Changes to an antibody Fv against a plasmid stabilization system protein

The target is a plasmid stabilization system protein from Candidatus Jettenia.

Target sequence: MAWTIAFKKDVFKFLDKQDAKVQERIKESLRTLLACLNKGTMPQSEIDIKRLKGKRKGFMRMRIGKIRLLFKIETSLQKVTIYAINGFVAQSRINI

Starting Fv, numbered sequentially along each chain: VH: QVQLQQSGPELVKPGASVKISCKASGYTFTSYFISWVKQRPGEGPEWIGRINPADGDTSSTGKFKDKATLTADKSSNTAYIHLSSLTSEDSAVYFCAREWLFGVLKYWGQGTTLTVSS VL: DIQMTQSPASLSASVGEAVTITCRLSENVIQDLAWYQQKQGKSPQLLVYRASNLAEGVPSRFSGSGSGTQFSLKINSLQPEDFGTYYCQHDFRTPFTFGGGTKLEIK

Predicted structure:
């Protein structure tokens, strides 16, 4: 049984153009998140994650240095979807 | 156009050392990891390690830790693998490859054949 | 290190047939698996990344599937240019191990 990660199209293109260190830090953080989800837990001290409220209810934000990821966890589908990086890409495609 | 051009074939004796080069063009050299891959005749590829050309940071398969040293020269946009204390087990084709999204090896050099014989 | 078991080691098929190659891993790598094609005397070429995404320029007859510890590469309607050796590789964490390969011969 395995969790999956999906990226919205514009997020994927943006991520693809980041330099090696940025991509590696994002990859490590997502890998940590999925390792915890596979155990049925949430990362508490390993990565900086926050639930969002109000109009963004159901979304979560992960902070990796200066990078912010907006994502959603769909437990019934065992799927994490990345909606935005640093807000700019999200604002062009997804209101935040 | 991303291009990785490797140095020519090497024929060396056991116990010697060799340095294989990988000259990059068509992209910002310091923005992407370079991986090195070994492939012996009739066998699958074997990942040796990677280098970040921006700061020289490396990681490698433990098997190669004392065998291979990875370096990069930013002024010439060239990555290098140095192989020491050569034996017949080191006879192989060596590839450099530029990493793409999350470590995927999208752009490959043409390979360098190393032959270690007495 | 994550161990990779690729099967079959070799296979022979006719033009127009479909084939499936599998890759099993000793650990869950989520979707961090790529497929490569290698022609004799050439460097490997990327076919599929993140389990199911076709690299640019790869014909739609290729498809990747799977997640976790088991992945497949399918080639529909084989063409003469598809012969060669196919490798899986994970990029979950270093070292980025390869499978042992599948040699595909076209009848």

All structures and binding outcomes here come from computational prediction, not measurement.

Mutant 1. Heavy-chain phenylalanine 102 is changed to leucine, and the predicted outcome is a large decline in binding. In CDR-H3, Phe102 rests against target Leu15, Gln23 and Lys27, and its backbone hydrogen-bonds to the latter two. The mutant cannot be placed reliably on the target, suggesting that this parent sequence depends on the broad aromatic ring.

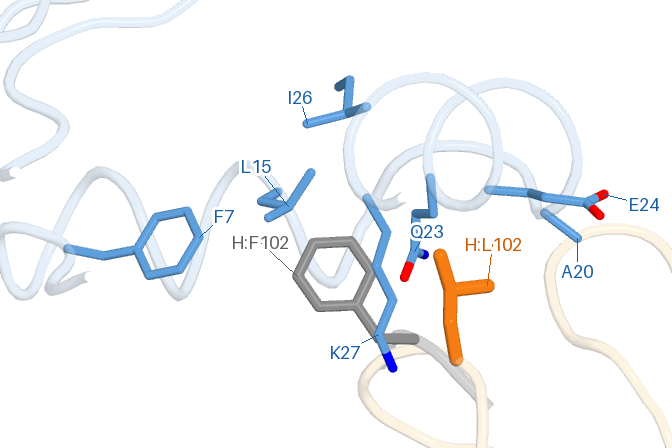
Heavy-chain phenylalanine 102 to leucine near target Leu15, Gln23 and Lys27, with the old side chain gray, the new one orange and target residues blue. These views use one predicted model apiece and draw its polar contacts as dashes; a bond that most other predictions lack is treated as absent in the text.

Mutant 2. Following light-chain aspartate 91 to asparagine, the modelled complex shows severely impaired binding. Asp91, in CDR-L3, hydrogen-bonds to target Lys27 through its backbone, and the mutant has no dependable binding mode. Asparagine could offer the same backbone bond, so this contact does not explain the loss.

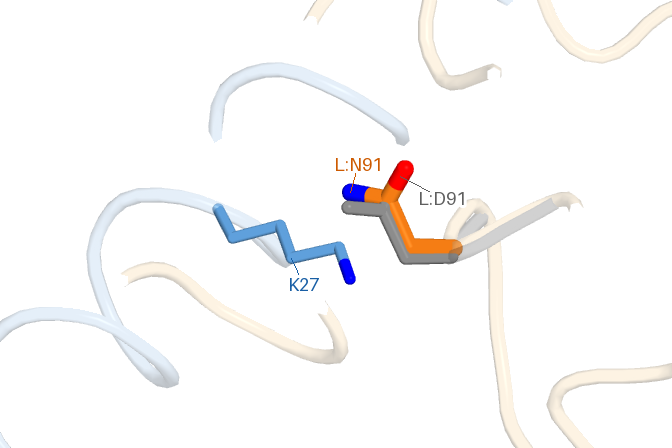
Light-chain aspartate 91 to asparagine beside target Lys27, overlaid on the parent's pose.

Mutant 3. Swapped into the parent sequence, heavy-chain phenylalanine 102 to glutamine greatly impairs predicted binding. No convincing complex emerges. A flexible polar amide is probably a poor substitute for a ring lying against target Leu15 and the aliphatic parts of Gln23 and Lys27.

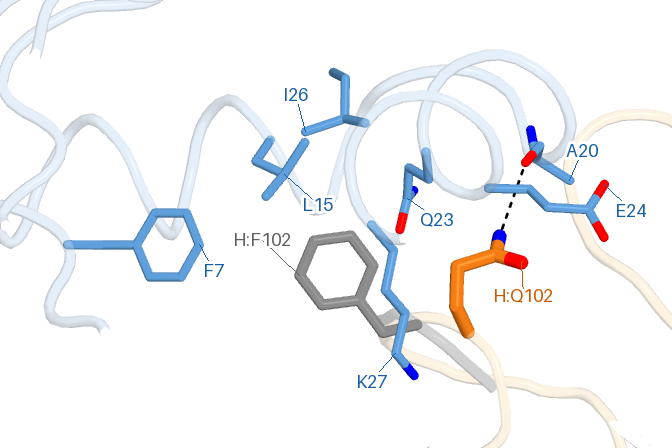
Heavy-chain phenylalanine 102 to glutamine near target Leu15, Gln23 and Lys27.

Mutant 4. The model output for heavy-chain asparagine 52 to tyrosine is improved binding. Asn52, in CDR-H2, only grazes target Lys21, whereas tyrosine lies against both Ala20 and Lys21. Heavy-chain Phe33 also reaches Lys21, and heavy-chain Ser31 gains a hydrogen bond to target Asp19. The ring likely helps by covering exposed nonpolar surface at the start of this helix. This mutant becomes the parent sequence.

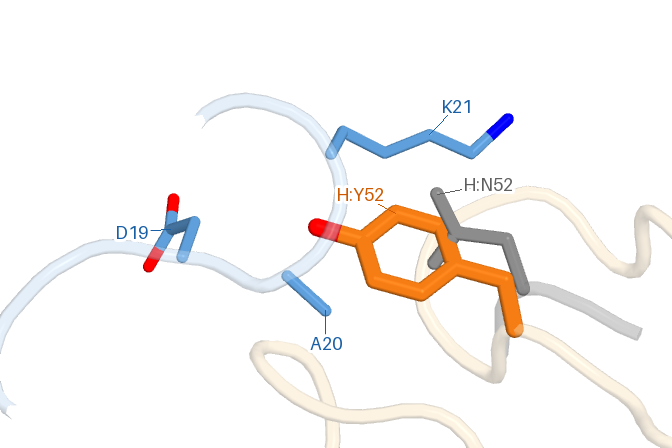
Heavy-chain asparagine 52 to tyrosine near target Asp19, Ala20 and Lys21.

Mutant 5. Following light-chain asparagine 53 to isoleucine, the Fv is expected to bind about as tightly as the parent sequence. Asn53, in CDR-L2, brushes target Phe12, and isoleucine finds no lasting contact, although heavy-chain Leu101 now touches target Asp16. Extra hydrophobicity seems to offer little when it does not reach the target. The change is not kept.

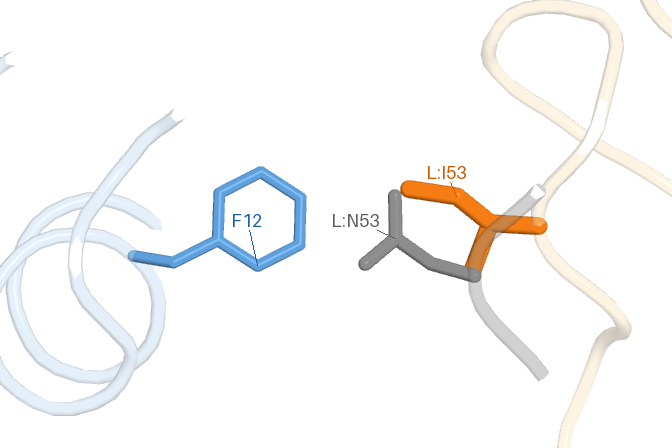
Light-chain asparagine 53 to isoleucine near target Phe12.

Mutant 6. Versus the parent sequence, heavy-chain tyrosine 52 to lysine probably gives a much weaker binder. The ring that covers target Ala20 and Lys21 is gone, and the model finds no reliable arrangement. Placing a positive charge beside Lys21 plausibly adds repulsion to the lost packing.

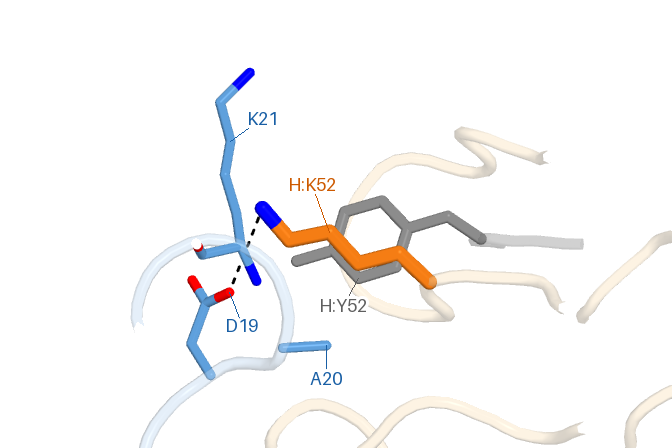
Heavy-chain tyrosine 52 to lysine near target Asp19, Ala20 and Lys21.

Mutant 7. Light-chain aspartate 32 and arginine 93 are both changed to glutamine, and the computed outcome is a decline in binding. Before and after, position 32 in CDR-L1 only skims target Lys27, and position 93 in CDR-L3 only skims target Arg31. Removing an acid near these basic residues may cost some attraction, but the contacts give no clear explanation and neither change is tested alone.

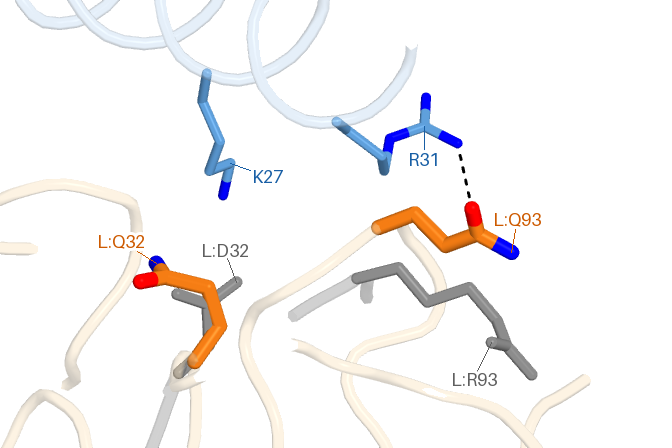
Light-chain aspartate 32 to glutamine and arginine 93 to glutamine near target Lys27 and Arg31.

Mutant 8. Following light-chain aspartate 91 to glutamine, the predicted complex shows improved binding. The backbone hydrogen bond to target Lys27 persists, with no new contact to account for the gain. Since asparagine fares badly here in an earlier parent, charge removal alone is an unlikely reason, and the longer side chain may support the loop better. Gln91 joins the parent sequence.

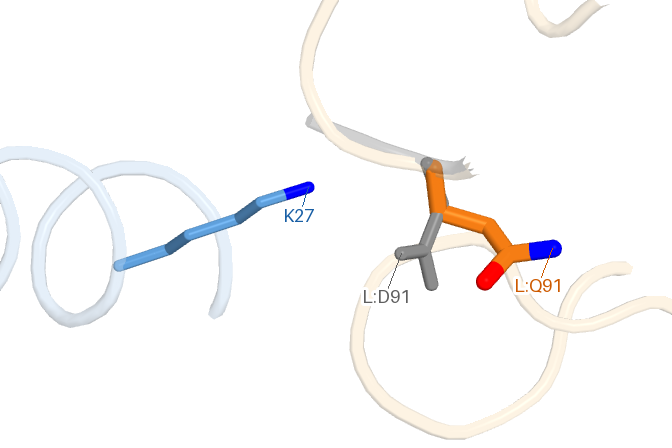
Light-chain aspartate 91 to glutamine beside target Lys27.

Mutant 9. Swapped in together, heavy-chain arginine 50 to lysine and tyrosine 52 to histidine leave predicted binding essentially unaltered. Lys50 preserves the CDR-H2 salt bridge to target Glu24. His52 still rests on target Lys21, exchanging Ala20 packing for a hydrogen bond to Asp19. Heavy-chain Phe33 and Asp57 pick up contacts with target Glu24 and Lys21, respectively. Retaining a cation and a ring appears sufficient. The parent sequence stands.

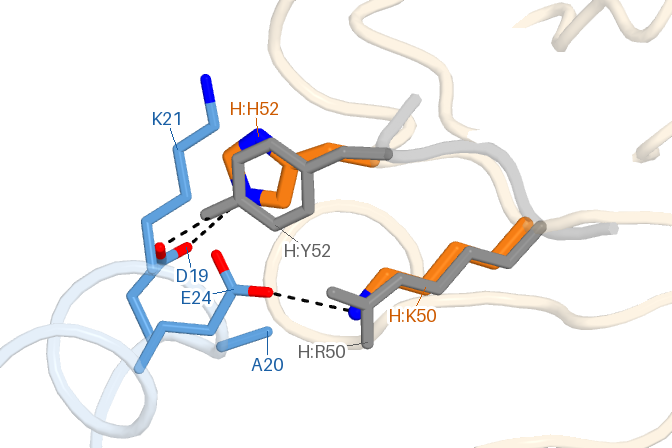
Heavy-chain arginine 50 to lysine and tyrosine 52 to histidine near target Asp19, Lys21 and Glu24.

Mutant 10. The model output for light-chain phenylalanine 92 to glutamine is roughly unaltered binding. Phe92, in CDR-L3, lies along target Arg31 and hydrogen-bonds to it through the backbone. Glutamine keeps the packing without that bond, suggesting that a ring is optional here. Phe92 stays.

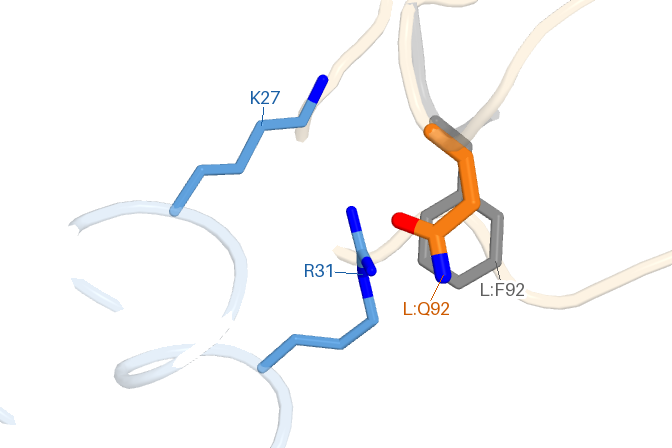
Light-chain phenylalanine 92 to glutamine near target Lys27 and Arg31.

Mutant 11. Following heavy-chain tyrosine 32 to lysine, the Fv is predicted to bind more tightly. Tyr32, in CDR-H1, hydrogen-bonds to the backbone of target Asp16, while lysine reaches the backbones of both Asp16 and Gln18. An ammonium group should suit the exposed carbonyls where this helix ends. Across the interface, light-chain Asp32 forms salt bridges with target Lys27 and Arg31, which may also contribute. The change is carried forward.

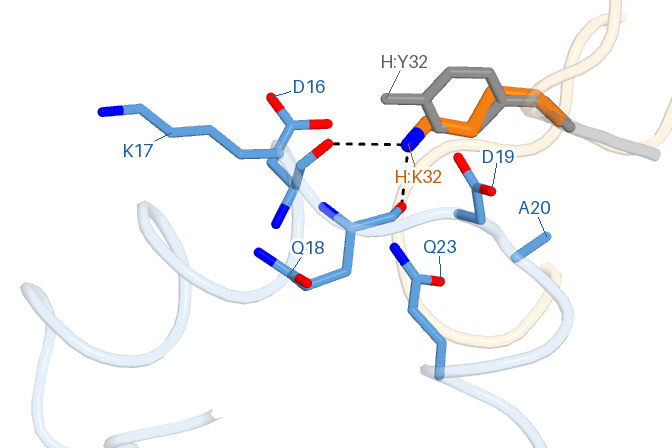
Heavy-chain tyrosine 32 to lysine near target Asp16 and Gln18.

Mutant 12. Versus the parent sequence, the mutant combining heavy-chain aspartate 57 to asparagine and leucine 101 to valine is probably the stronger binder. Position 57, in CDR-H2, gives up its salt bridge to target Lys21. Val101, in CDR-H3, retains leucine's contacts with target Phe12, Leu15 and Asp16. Heavy-chain Trp100 settles onto Phe12 and Asp16, and heavy-chain Lys32 onto Asp16. Meanwhile, heavy-chain Phe33 leaves Lys21, and light-chain Arg50 loses its hydrogen bond to the target Ile5 backbone. The smaller valine may let its neighbours fit more closely, but neither change can be credited separately. Both enter the parent sequence.

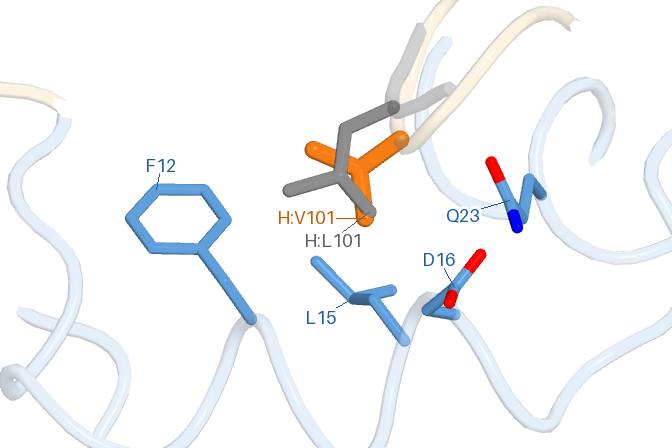
Heavy-chain leucine 101 to valine near target Phe12, Leu15 and Asp16.

Mutant 13. Heavy-chain valine 101 is changed to tryptophan, and the predicted outcome is a decline in binding. The indole keeps target Phe12 and Leu15 and reaches Phe7, but leaves Asp16. Heavy-chain Lys32, Trp100 and Phe102 lose their packing on target Asp16, Phe12 and Phe7, respectively. Hydrogen bonds return from Trp100 to Asp16 and from light-chain Arg50 to target Ile5, apparently without compensating. The bulky ring probably displaces its neighbours.

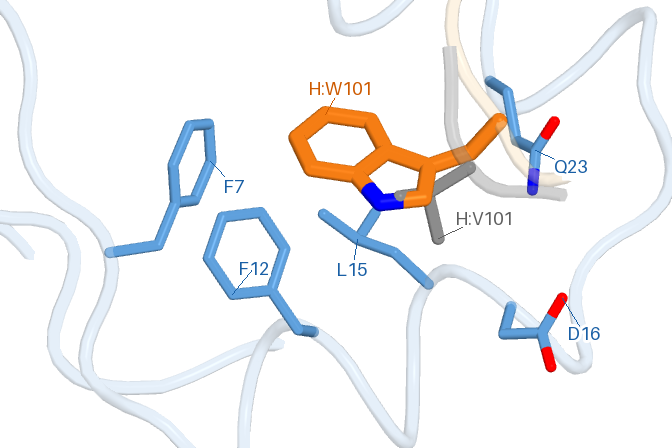
Heavy-chain valine 101 to tryptophan near target Phe7, Phe12, Leu15 and Asp16.

Mutant 14. Following heavy-chain valine 101 to tyrosine and light-chain asparagine 53 to phenylalanine, the modelled complex shows sharply impaired binding. Both new rings touch target Phe12, but position 101 loses Leu15 and Asp16. The same neighbouring packing disappears as with tryptophan, and although heavy-chain Trp100 hydrogen-bonds to Asp16, heavy-chain Glu99 comes near the like-charged target Glu24. Crowding is a plausible cause, with each change's share unknown.

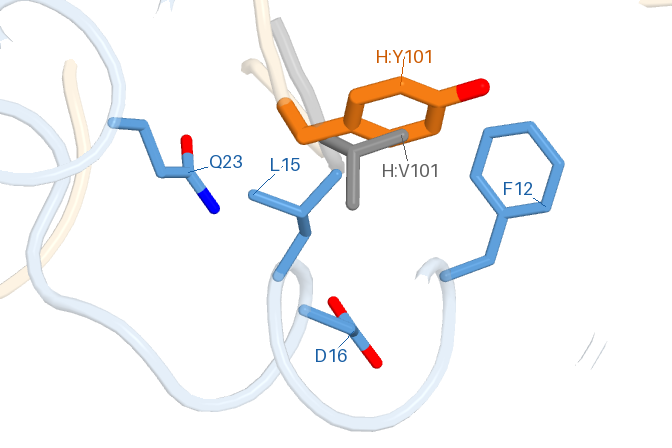
Heavy-chain valine 101 to tyrosine near target Phe12, Leu15 and Asp16.

Mutant 15. Swapped in together, heavy-chain tyrosine 52 to leucine and phenylalanine 102 to arginine greatly impair predicted binding. In the parent sequence, Tyr52 covers target Lys21, and Phe102 nestles among Phe7, Leu15, Gln23 and Lys27. Without these rings, the complex is too uncertain to interpret. Arginine seems ill suited to a hydrophobic patch bordered by lysine, though the leucine may also hurt.

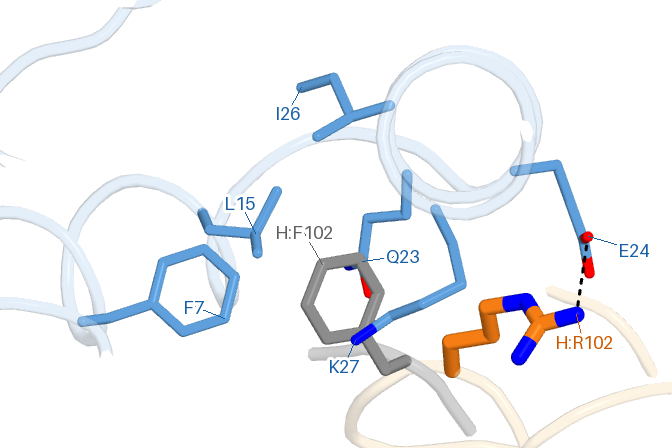
Heavy-chain phenylalanine 102 to arginine near target Phe7, Leu15, Gln23 and Lys27.

Mutant 16. The model output for heavy-chain phenylalanine 102 to valine is heavily impaired binding. Valine keeps the backbone hydrogen bond to target Gln23 and touches Gln23, Glu24 and Lys27, but misses Phe7 and Leu15. Heavy-chain Lys32 also stops packing against target Asp16. Valine is likely too short to reach the hydrophobic floor of the site.

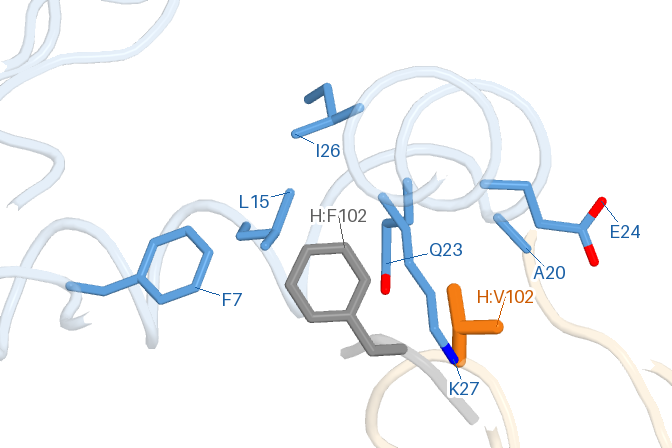
Heavy-chain phenylalanine 102 to valine near target Phe7, Leu15, Gln23, Glu24 and Lys27.

Mutant 17. Following heavy-chain serine 31 to tyrosine, the Fv is expected to bind about as tightly as the parent sequence. Either residue at this CDR-H1 position touches target Asp19 and makes a backbone-to-backbone hydrogen bond with Ala20, so side-chain size seems to matter little. Heavy-chain Lys32 trades packing on target Asp16 for a salt bridge. Ser31 stays.

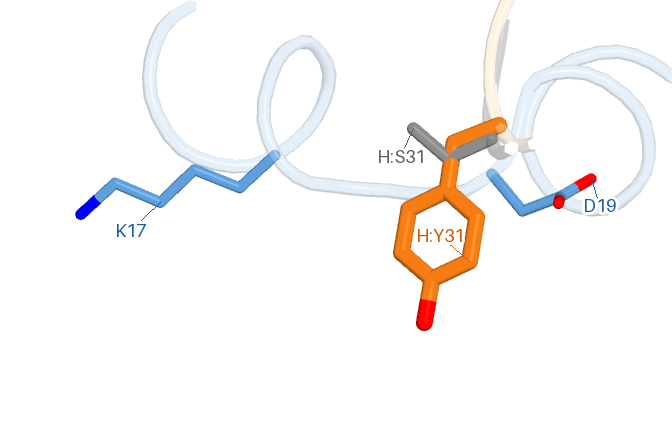
Heavy-chain serine 31 to tyrosine near target Lys17 and Asp19.

Mutant 18. Versus the current parent sequence, heavy-chain phenylalanine 102 to leucine probably gives an equally good binder. Leucine reaches target Phe7 and Leu15 and keeps the backbone bond to Gln23, while giving up packing on Gln23 and Lys27. Light-chain Arg50 and Asn53 gain contacts with target Ile5 and Phe12. Heavy-chain Ser31, heavy-chain Trp100 and light-chain Asp32 lose theirs with target Asp19, Phe12 and Lys27, respectively. The same change is very damaging in mutant 1, so the intervening changes appear to make the ring less critical. Phe102 stays.

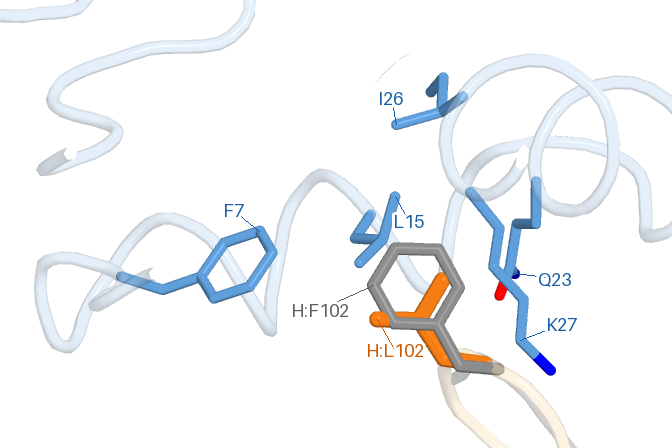
Heavy-chain phenylalanine 102 to leucine near target Phe7, Leu15, Gln23 and Lys27.

The best design overall is mutant 12, with a confidently modelled interface and far better predicted binding than the start. It carries heavy-chain Lys32, Tyr52, Asn57 and Val101, and light-chain Gln91.

Final sequence: VH: QVQLQQSGPELVKPGASVKISCKASGYTFTSKFISWVKQRPGEGPEWIGRIYPADGNTSSTGKFKDKATLTADKSSNTAYIHLSSLTSEDSAVYFCAREWVFGVLKYWGQGTTLTVSS VL: DIQMTQSPASLSASVGEAVTITCRLSENVIQDLAWYQQKQGKSPQLLVYRASNLAEGVPSRFSGSGSGTQFSLKINSLQPEDFGTYYCQHQFRTPFTFGGGTKLEIK

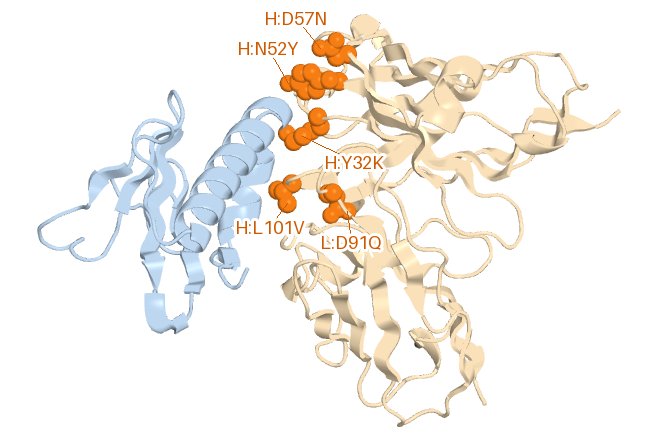
The final complex, with the target pale blue, the binder pale orange and side chains that differ from the start as orange spheres.

For this target, the predictions favor a closely fitted hydrophobic CDR-H3 over target Phe7, Phe12 and Leu15. Heavy-chain 102 needs a nonpolar side chain with reach: phenylalanine is most dependable, and leucine suffices only in the improved background. Heavy-chain 101 suits a compact aliphatic residue that leaves room for Trp100.

Around this core, they favor a ring at heavy-chain 52 against target Lys21, a cation at heavy-chain 50 facing Glu24, and lysine at heavy-chain 32 beside the Asp16 and Gln18 backbone. Glutamine is preferred at light-chain 91, and the acid at light-chain 32, facing target Lys27 and Arg31, seems worth keeping. Heavy-chain 31 and light-chain 92 appear tolerant. The models argue against short or polar residues at heavy-chain 102, large aromatics at heavy-chain 101, lysine at heavy-chain 52 and asparagine at light-chain 91.